The target is a putative gamma-glutamylcyclotransferase from Yarrowia.

Target sequence: MSPPNSNLIVIAPQNPPTQNSPYSLLRRKRMSTAFFYGTLTRPEVLGRVIANSFEVPAHVKVSPATLHDHVRYHVKNRDYPGVIAKSGASVQGTVAFNLSDSDVAKLDVFEGEDYKRVVVDVDVDGTKVPAHLYLWIGGEDRLDDKEWDVNVFVKEKMDSWLYEELGVHVKTRE

Starting binder sequence: MDEIIEELKEIIHILSVRLMDLESSEDDSEEEDREYSFLFKLIFALMRILRRAQAARAKEEEENQ

Folding the sequences together gives this model.
Amino acid sequence: MSPPNSNLIVIAPQNPPTQNSPYSLLRRKRMSTAFFYGTLTRPEVLGRVIANSFEVPAHVKVSPATLHDHVRYHVKNRDYPGVIAKSGASVQGTVAFNLSDSDVAKLDVFEGEDYKRVVVDVDVDGTKVPAHLYLWIGGEDRLDDKEWDVNVFVKEKMDSWLYEELGVHVKTRE
Amino acid sequence: MDEIIEELKEIIHILSVRLMDLESSEDDSEEEDREYSFLFKLIFALMRILRRAQAARAKEEEENQ
């Protein structure tokens, strides 16, 4: 029996001699649904963050999706965006289904303290689907009022992210 | 037809809401785990059907042009 994910160590303590802990018995098999709007819309980046791979793991299903009444701005002096509410605006992105607890833990570390997970409705082929969103909470003064462009990221930045030794950004540093 | 497509969208939405409720539930229930797995598979099957219905409607509209 394989563990759920080789990186689940972040959640579990260490040695099995304390296996009488009831905490390990509360583990559920239910997954999470999340909407992505920035660098994680790229399968290469998502796969790197949750599986240390250039591909999204097979257990995760991804579809194009639209988030209405929000806008995606560039974060000042960074390569990534933040999303905030804005009536009448829309954000093109992706929805990922079936994210494990380990996947979410890695995503939470990747996003850091400037984002908060909230539940929103996203549009998938005309259907409303609830999903977790990493909403920007780092202050609007840290956003440019210039929309972030994923194509610029892909063209200019993504390769260096993918081929750096760690391949994962921790947004709370610096 | 348009009515069938809209009904299918509503069904998918209702099931997706239940799926999120299960994601958020604090109950440690094997029954809810099985329900989650069932709903996940059903939602994706229905989404495939929706896409085929939308494509068929688009083709009918093209032919009536």

All structures and shifts in binding described here were predicted by computer, and none was checked by experiment.

The L19P/D27L/Y36F variant was built from the starting binder, the initial reference, and was predicted to bind far more weakly. Binder Y36 had packed against target R30 and M31 and hydrogen-bonded to the M31 backbone. The backbone of D27 had bonded to target R30, while L19 only grazed target T33. The variant could not be placed reliably. Proline may have disrupted the first helix, and phenylalanine lacks tyrosine's hydroxyl, but neither change was tested alone.

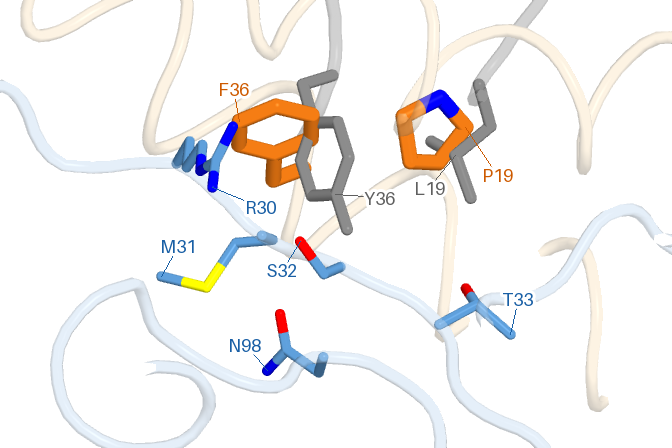
Y36F and L19P near target R30, M31, T33 and N98, with old side chains in gray, new ones in orange and target residues in blue. Here and below, any dashes link polar atoms that lie close in one sampled model; the text counts only contacts that most of the models share.

The M20Q/D27H/Y36L variant probably bound much less strongly than the reference, according to the prediction. Binder M20 had rested on a patch formed by target V119, P130, A131 and H132. No dependable binding geometry emerged. A polar glutamine plausibly suited that largely nonpolar patch poorly, and leucine could not reproduce the hydrogen bond from the Y36 side chain.

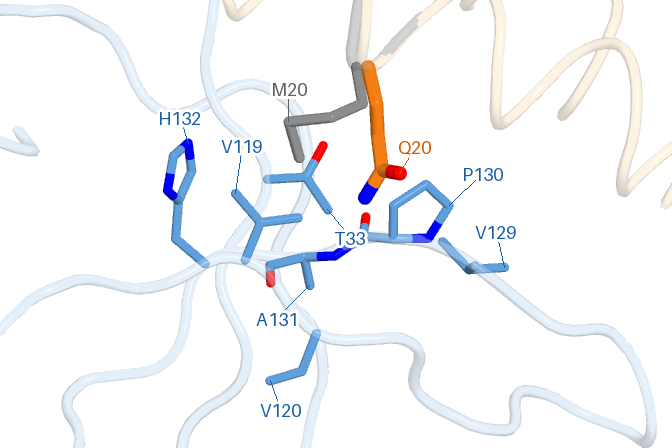
M20Q, overlaid on the earlier design's pose, beside target V119, P130, A131 and H132.

Computationally, the binder carrying L22F/D28A bound less well than the reference. L22 had used its backbone to hydrogen-bond to target R28, and D28, in the binder's loop, had brushed target L26, R27, R28 and R30. The new complex was too uncertain to interpret, although removing a negative charge beside so many arginines may have cost some attraction.

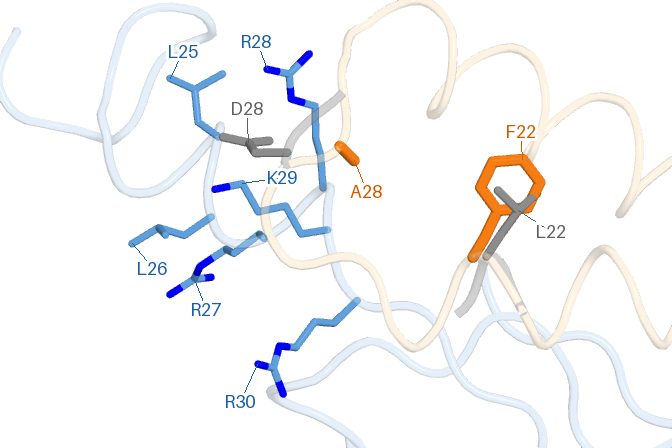
D28A and L22F alongside the target stretch from L25 to R30.

It seemed from the modelling that M20F/D27Q bound more strongly, and it became the reference. F20 covered the same four target residues as methionine, perhaps fitting them better with its broad, rigid ring. Q27 gave up the backbone bond to target R30, and binder E32 and D33 lost their salt bridges to that arginine. Meanwhile, binder V17 gained packing on target P130, and Y36 a hydrogen bond to target N98. With so much shifting, neither change could claim the gain alone.

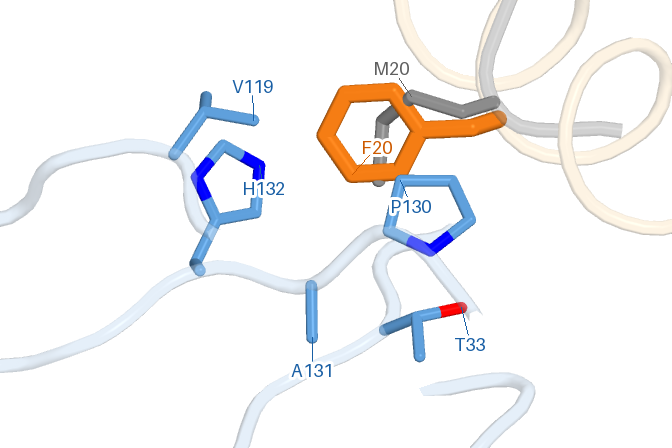
M20F with target T33, V119, P130, A131 and H132.

K9Q/S16A was predicted to render the binder more potent, and both changes were carried forward. K9 had lain against target G126 and T127. Glutamine kept the G126 contact and added a hydrogen bond to the backbone of target D125. Alanine packed against target V129 as serine had, and its methyl group may have been a better neighbour for valine than a hydroxyl.

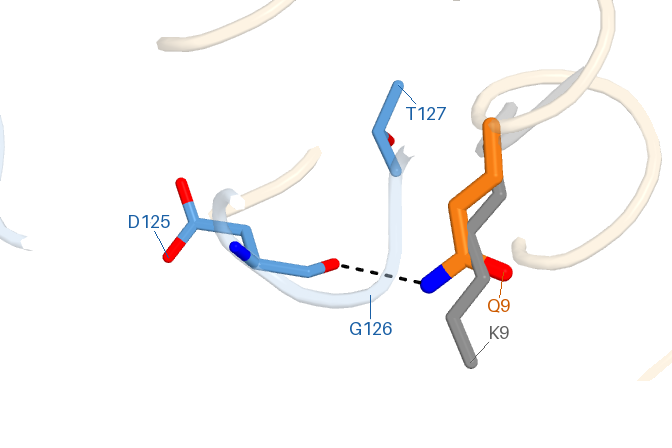
K9Q beside target D125, G126 and T127.

The computed effect of F20Y/S24D on binding was severely detrimental. Tyrosine retained phenylalanine's contacts with target V119 and P130 but lost A131 and H132, and binder Y36 lost its bond to target N98. D24 only skimmed target R30, where serine had made no lasting contact. The added hydroxyl may have kept the ring from settling onto its patch, though the aspartate could also have contributed.

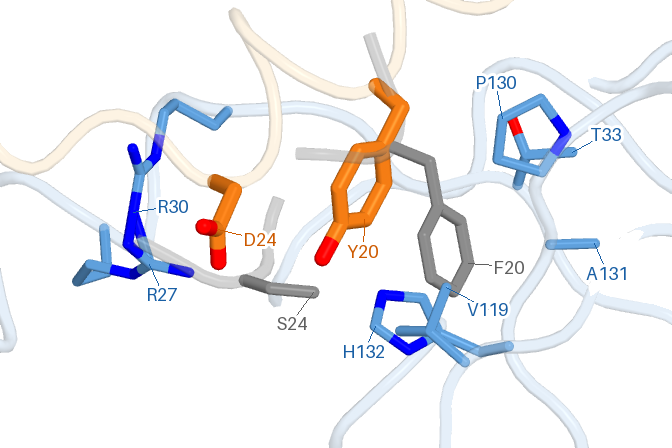
F20Y and S24D with target R30, V119, P130, A131 and H132.

Built from the reference, I4V/E30P/Q54L was the stronger binder in the prediction and took its place. Q54 had hydrogen-bonded to the backbone of target D125, whereas leucine packed against that residue. Position 4 made no stable contact either way, and P30 dropped glutamate's faint touch on target R27. Leucine's packing may have helped, or proline may have steadied the start of the second helix, a place where it is often tolerated.

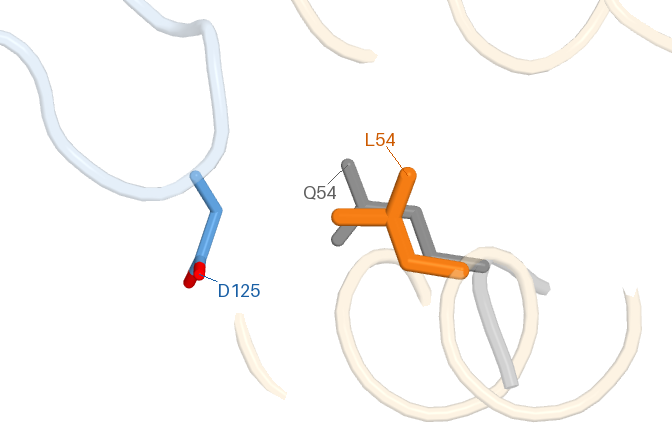
Q54L next to target D125.

The E23A/F40I variant was expected to bind about as strongly as the reference, which was retained. Alanine kept a contact with target M31 but lost glutamate's packing on target S32 and its hydrogen bonds to T33. Binder position 40 shifted from target K61 and N98 to F97, and Y36 lost its bond to N98. Binder L19 also settled against F97, so new nonpolar packing may have offset the missing polar contacts.

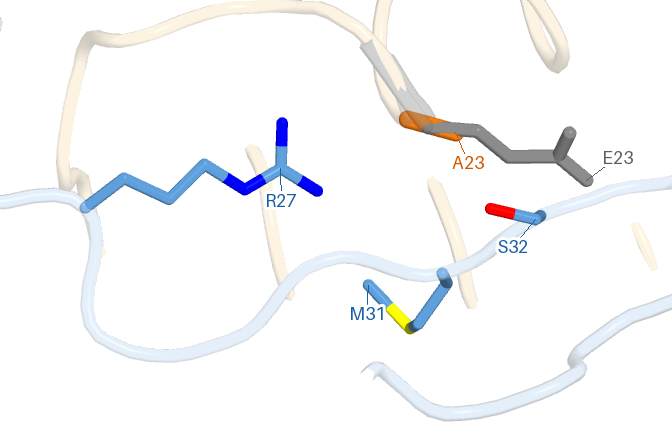
E23A near target R27, M31 and S32, with the old binder overlaid on the new pose.

Computationally, the binder carrying H13I/F20V/E23Y compared very unfavorably with the reference. H13 had packed against target K128 and hydrogen-bonded to its backbone, a bond that isoleucine's side chain cannot make. Valine offered less surface than F20, and tyrosine put a bulky ring where E23 had bonded to target T33. Any of these could have mattered, but there was no trustworthy model of the complex to inspect.

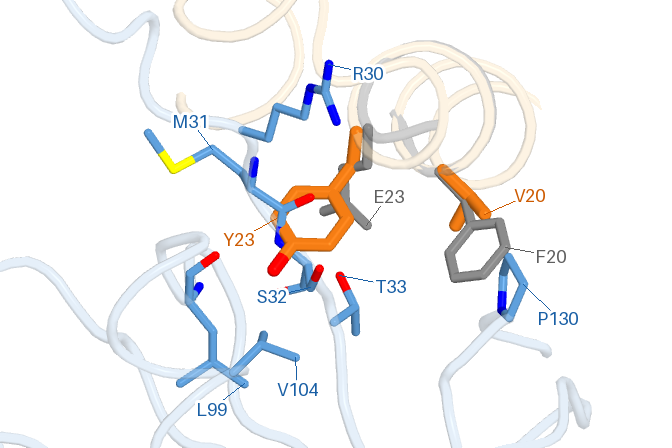
E23Y and F20V, overlaid on the earlier design's pose, near target M31, S32, T33 and P130.

In the prediction, H13K/S25G/S29W seemed to bind far less strongly than the reference. Lysine lost histidine's packing and hydrogen bond at target K128, and merely brushed that residue and T127. Neither G25 nor W29 engaged the target, and the serines they replaced had done little there. Losing H13, and setting one lysine beside another, was the likeliest explanation, although the loop changes could have altered the binder's shape.

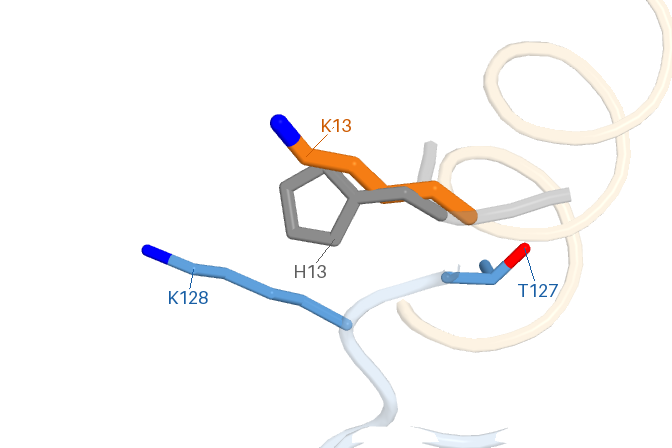
H13K beside target T127 and K128.

D28L/P30F/L54H was modelled as making the binder less potent than the reference. Histidine traded leucine's packing on target D125 for a hydrogen bond to its backbone, much like the earlier Q54. L28 gained only glancing contact with target R27 and R28, F30 stayed clear of the target like the proline before it, and binder F40 picked up target F97. These contacts did not clearly explain the decline, but the design had removed two residues from an earlier gain.

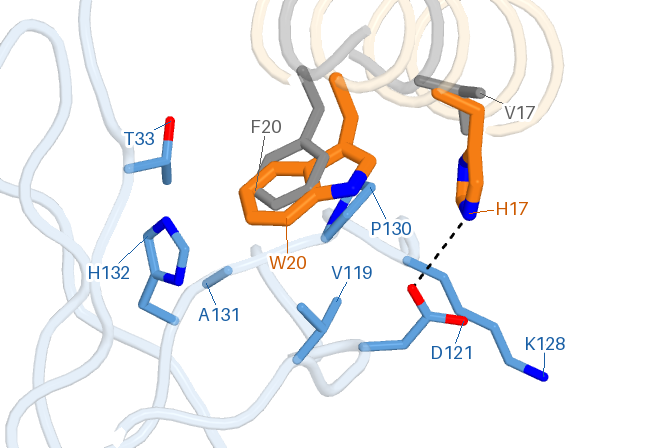
F20W and V17H.

Wait: that caption belongs to a different set of changes, V17H/F20W/F40Y, which was tried on the same reference just before D28L/P30F/L54H and was predicted to bind far more weakly. V17 had packed against target P130, F20 against the patch around it, and F40 against target K61 and N98. All three replacements were larger and added a polar group, so crowding was a plausible cause, but no reliable placement was found.

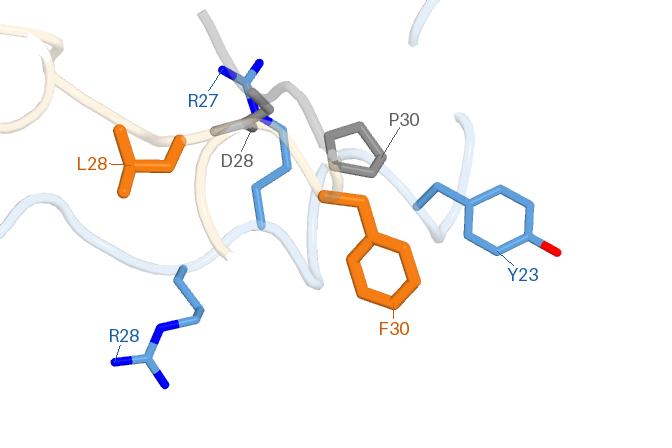
D28L and P30F near target Y23, R27 and R28.

The E3Q/I14D/F44M variant, built from the reference, was computed to be the stronger binder and succeeded it. Positions 3 and 14 had no lasting target contact before or after. M44 packed against target K61 and F97 just as phenylalanine had, while binder F40 gained contact with F97 and D28 with target R27. Flexible methionine may have let its neighbour settle closer, though effects of the other two changes could not be excluded.

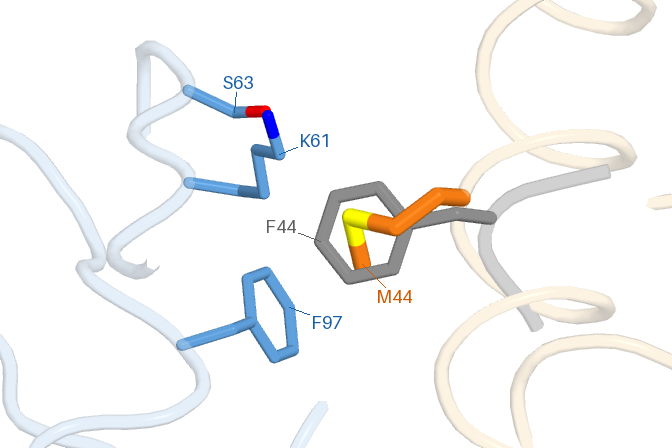
F44M with target K61, S63 and F97.

The Q27E/D28L/R48P variant probably bound as strongly as the reference, going by the prediction, and was not kept. L28 exchanged aspartate's packing on target R27 for a backbone-to-backbone hydrogen bond with target R28. E27 grazed the same target loop, and binder F20 added contact with target T33. Position 48 remained out of contact. Proline within a helix usually carries a cost, but no net penalty appeared here.

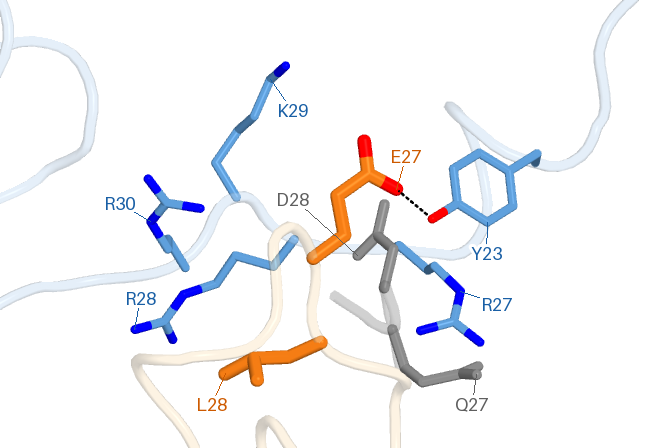
Q27E and D28L near target R27, R28, K29 and R30, with the old binder overlaid on the new pose.

Computationally, the binder carrying E7D/S24Q/S25K bound comparably to the reference, which stayed in place. None of the three original residues had held a stable contact. The backbone of K25 now bonded to target R30, and Q24 brushed target R30 and H132, but binder D28 lost its packing on target R27. These small exchanges may have cancelled out.

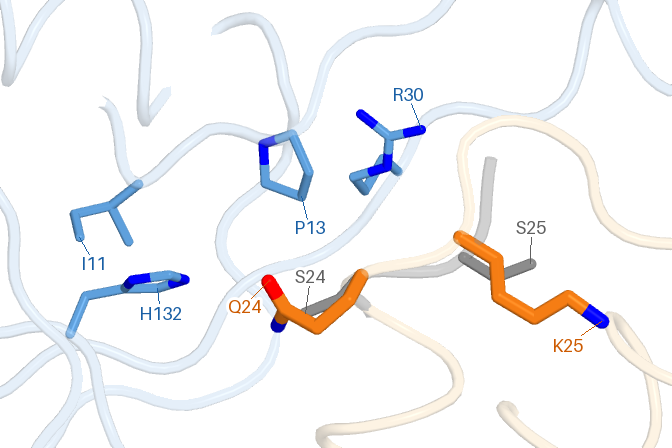
S24Q and S25K near target R30 and H132, with the old binder overlaid on the new pose.

It seemed from the modelling that L19D/F20M/F40V bound far less strongly than the reference. The complex could not be modelled with confidence. Aspartate introduced a charge where L19 had lightly touched target F97, and valine shortened a side chain that had spanned target K61, F97 and N98. Methionine had packed at position 20 in the starting binder, so that reversal alone seemed unlikely to explain the whole loss.

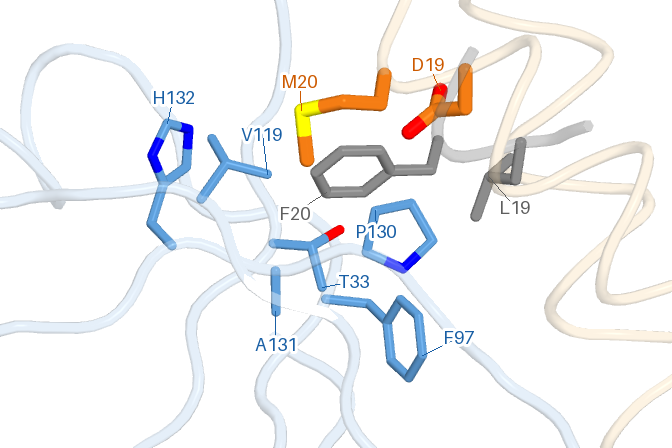
F20M and L19D with target T33, F97, V119, P130 and H132.

The best design overall combined M20F/D27Q, K9Q/S16A, I4V/E30P/Q54L and E3Q/I14D/F44M. It was predicted to bind far better than the starting binder, with a confidently modelled interface.

Final binder sequence: MDQVIEELQEIIHDLAVRLFDLESSEQDSPEEDREYSFLFKLIMALMRILRRALAARAKEEEENQ

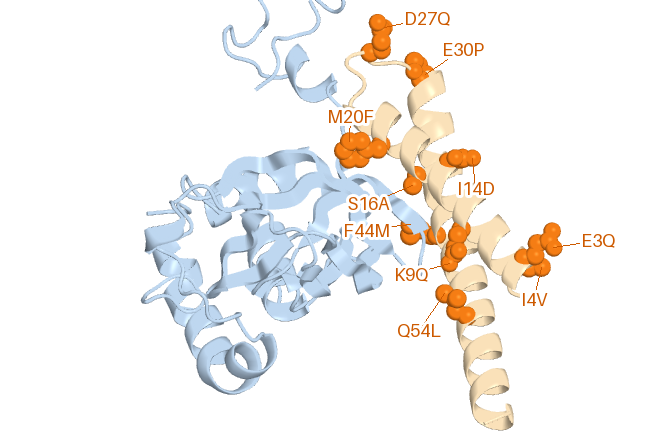
The final complex, with the target in pale blue, the binder in pale orange and side chains that differ from the start as orange spheres.

On the binder's first helix, the predictions favored phenylalanine at 20 against target V119, P130, A131 and H132, supported by nonpolar I12, A16 and V17 on target T127, V129 and P130. They also favored side chains able to hydrogen-bond to the target's backbone: glutamine at 9 for D125 and histidine at 13 for K128. Binder E23 bonded to target T33, but alanine was tolerated there alongside F40I.

On the second helix, the favored arrangement placed Y36 against target M31 and N98, hydrophobic residues at 40, 44 and 47 around target F97, and leucines at 50 and 54 against target D125. Extra bonds from the binder's loop to the target's arginine-rich loop brought no net predicted gain.

The predictions argued against tyrosine, tryptophan, valine or glutamine at binder position 20, proline or aspartate at 19, and replacing H13 or Y36. Each of those changes came with others, so they are warnings drawn from combinations rather than verdicts on single residues.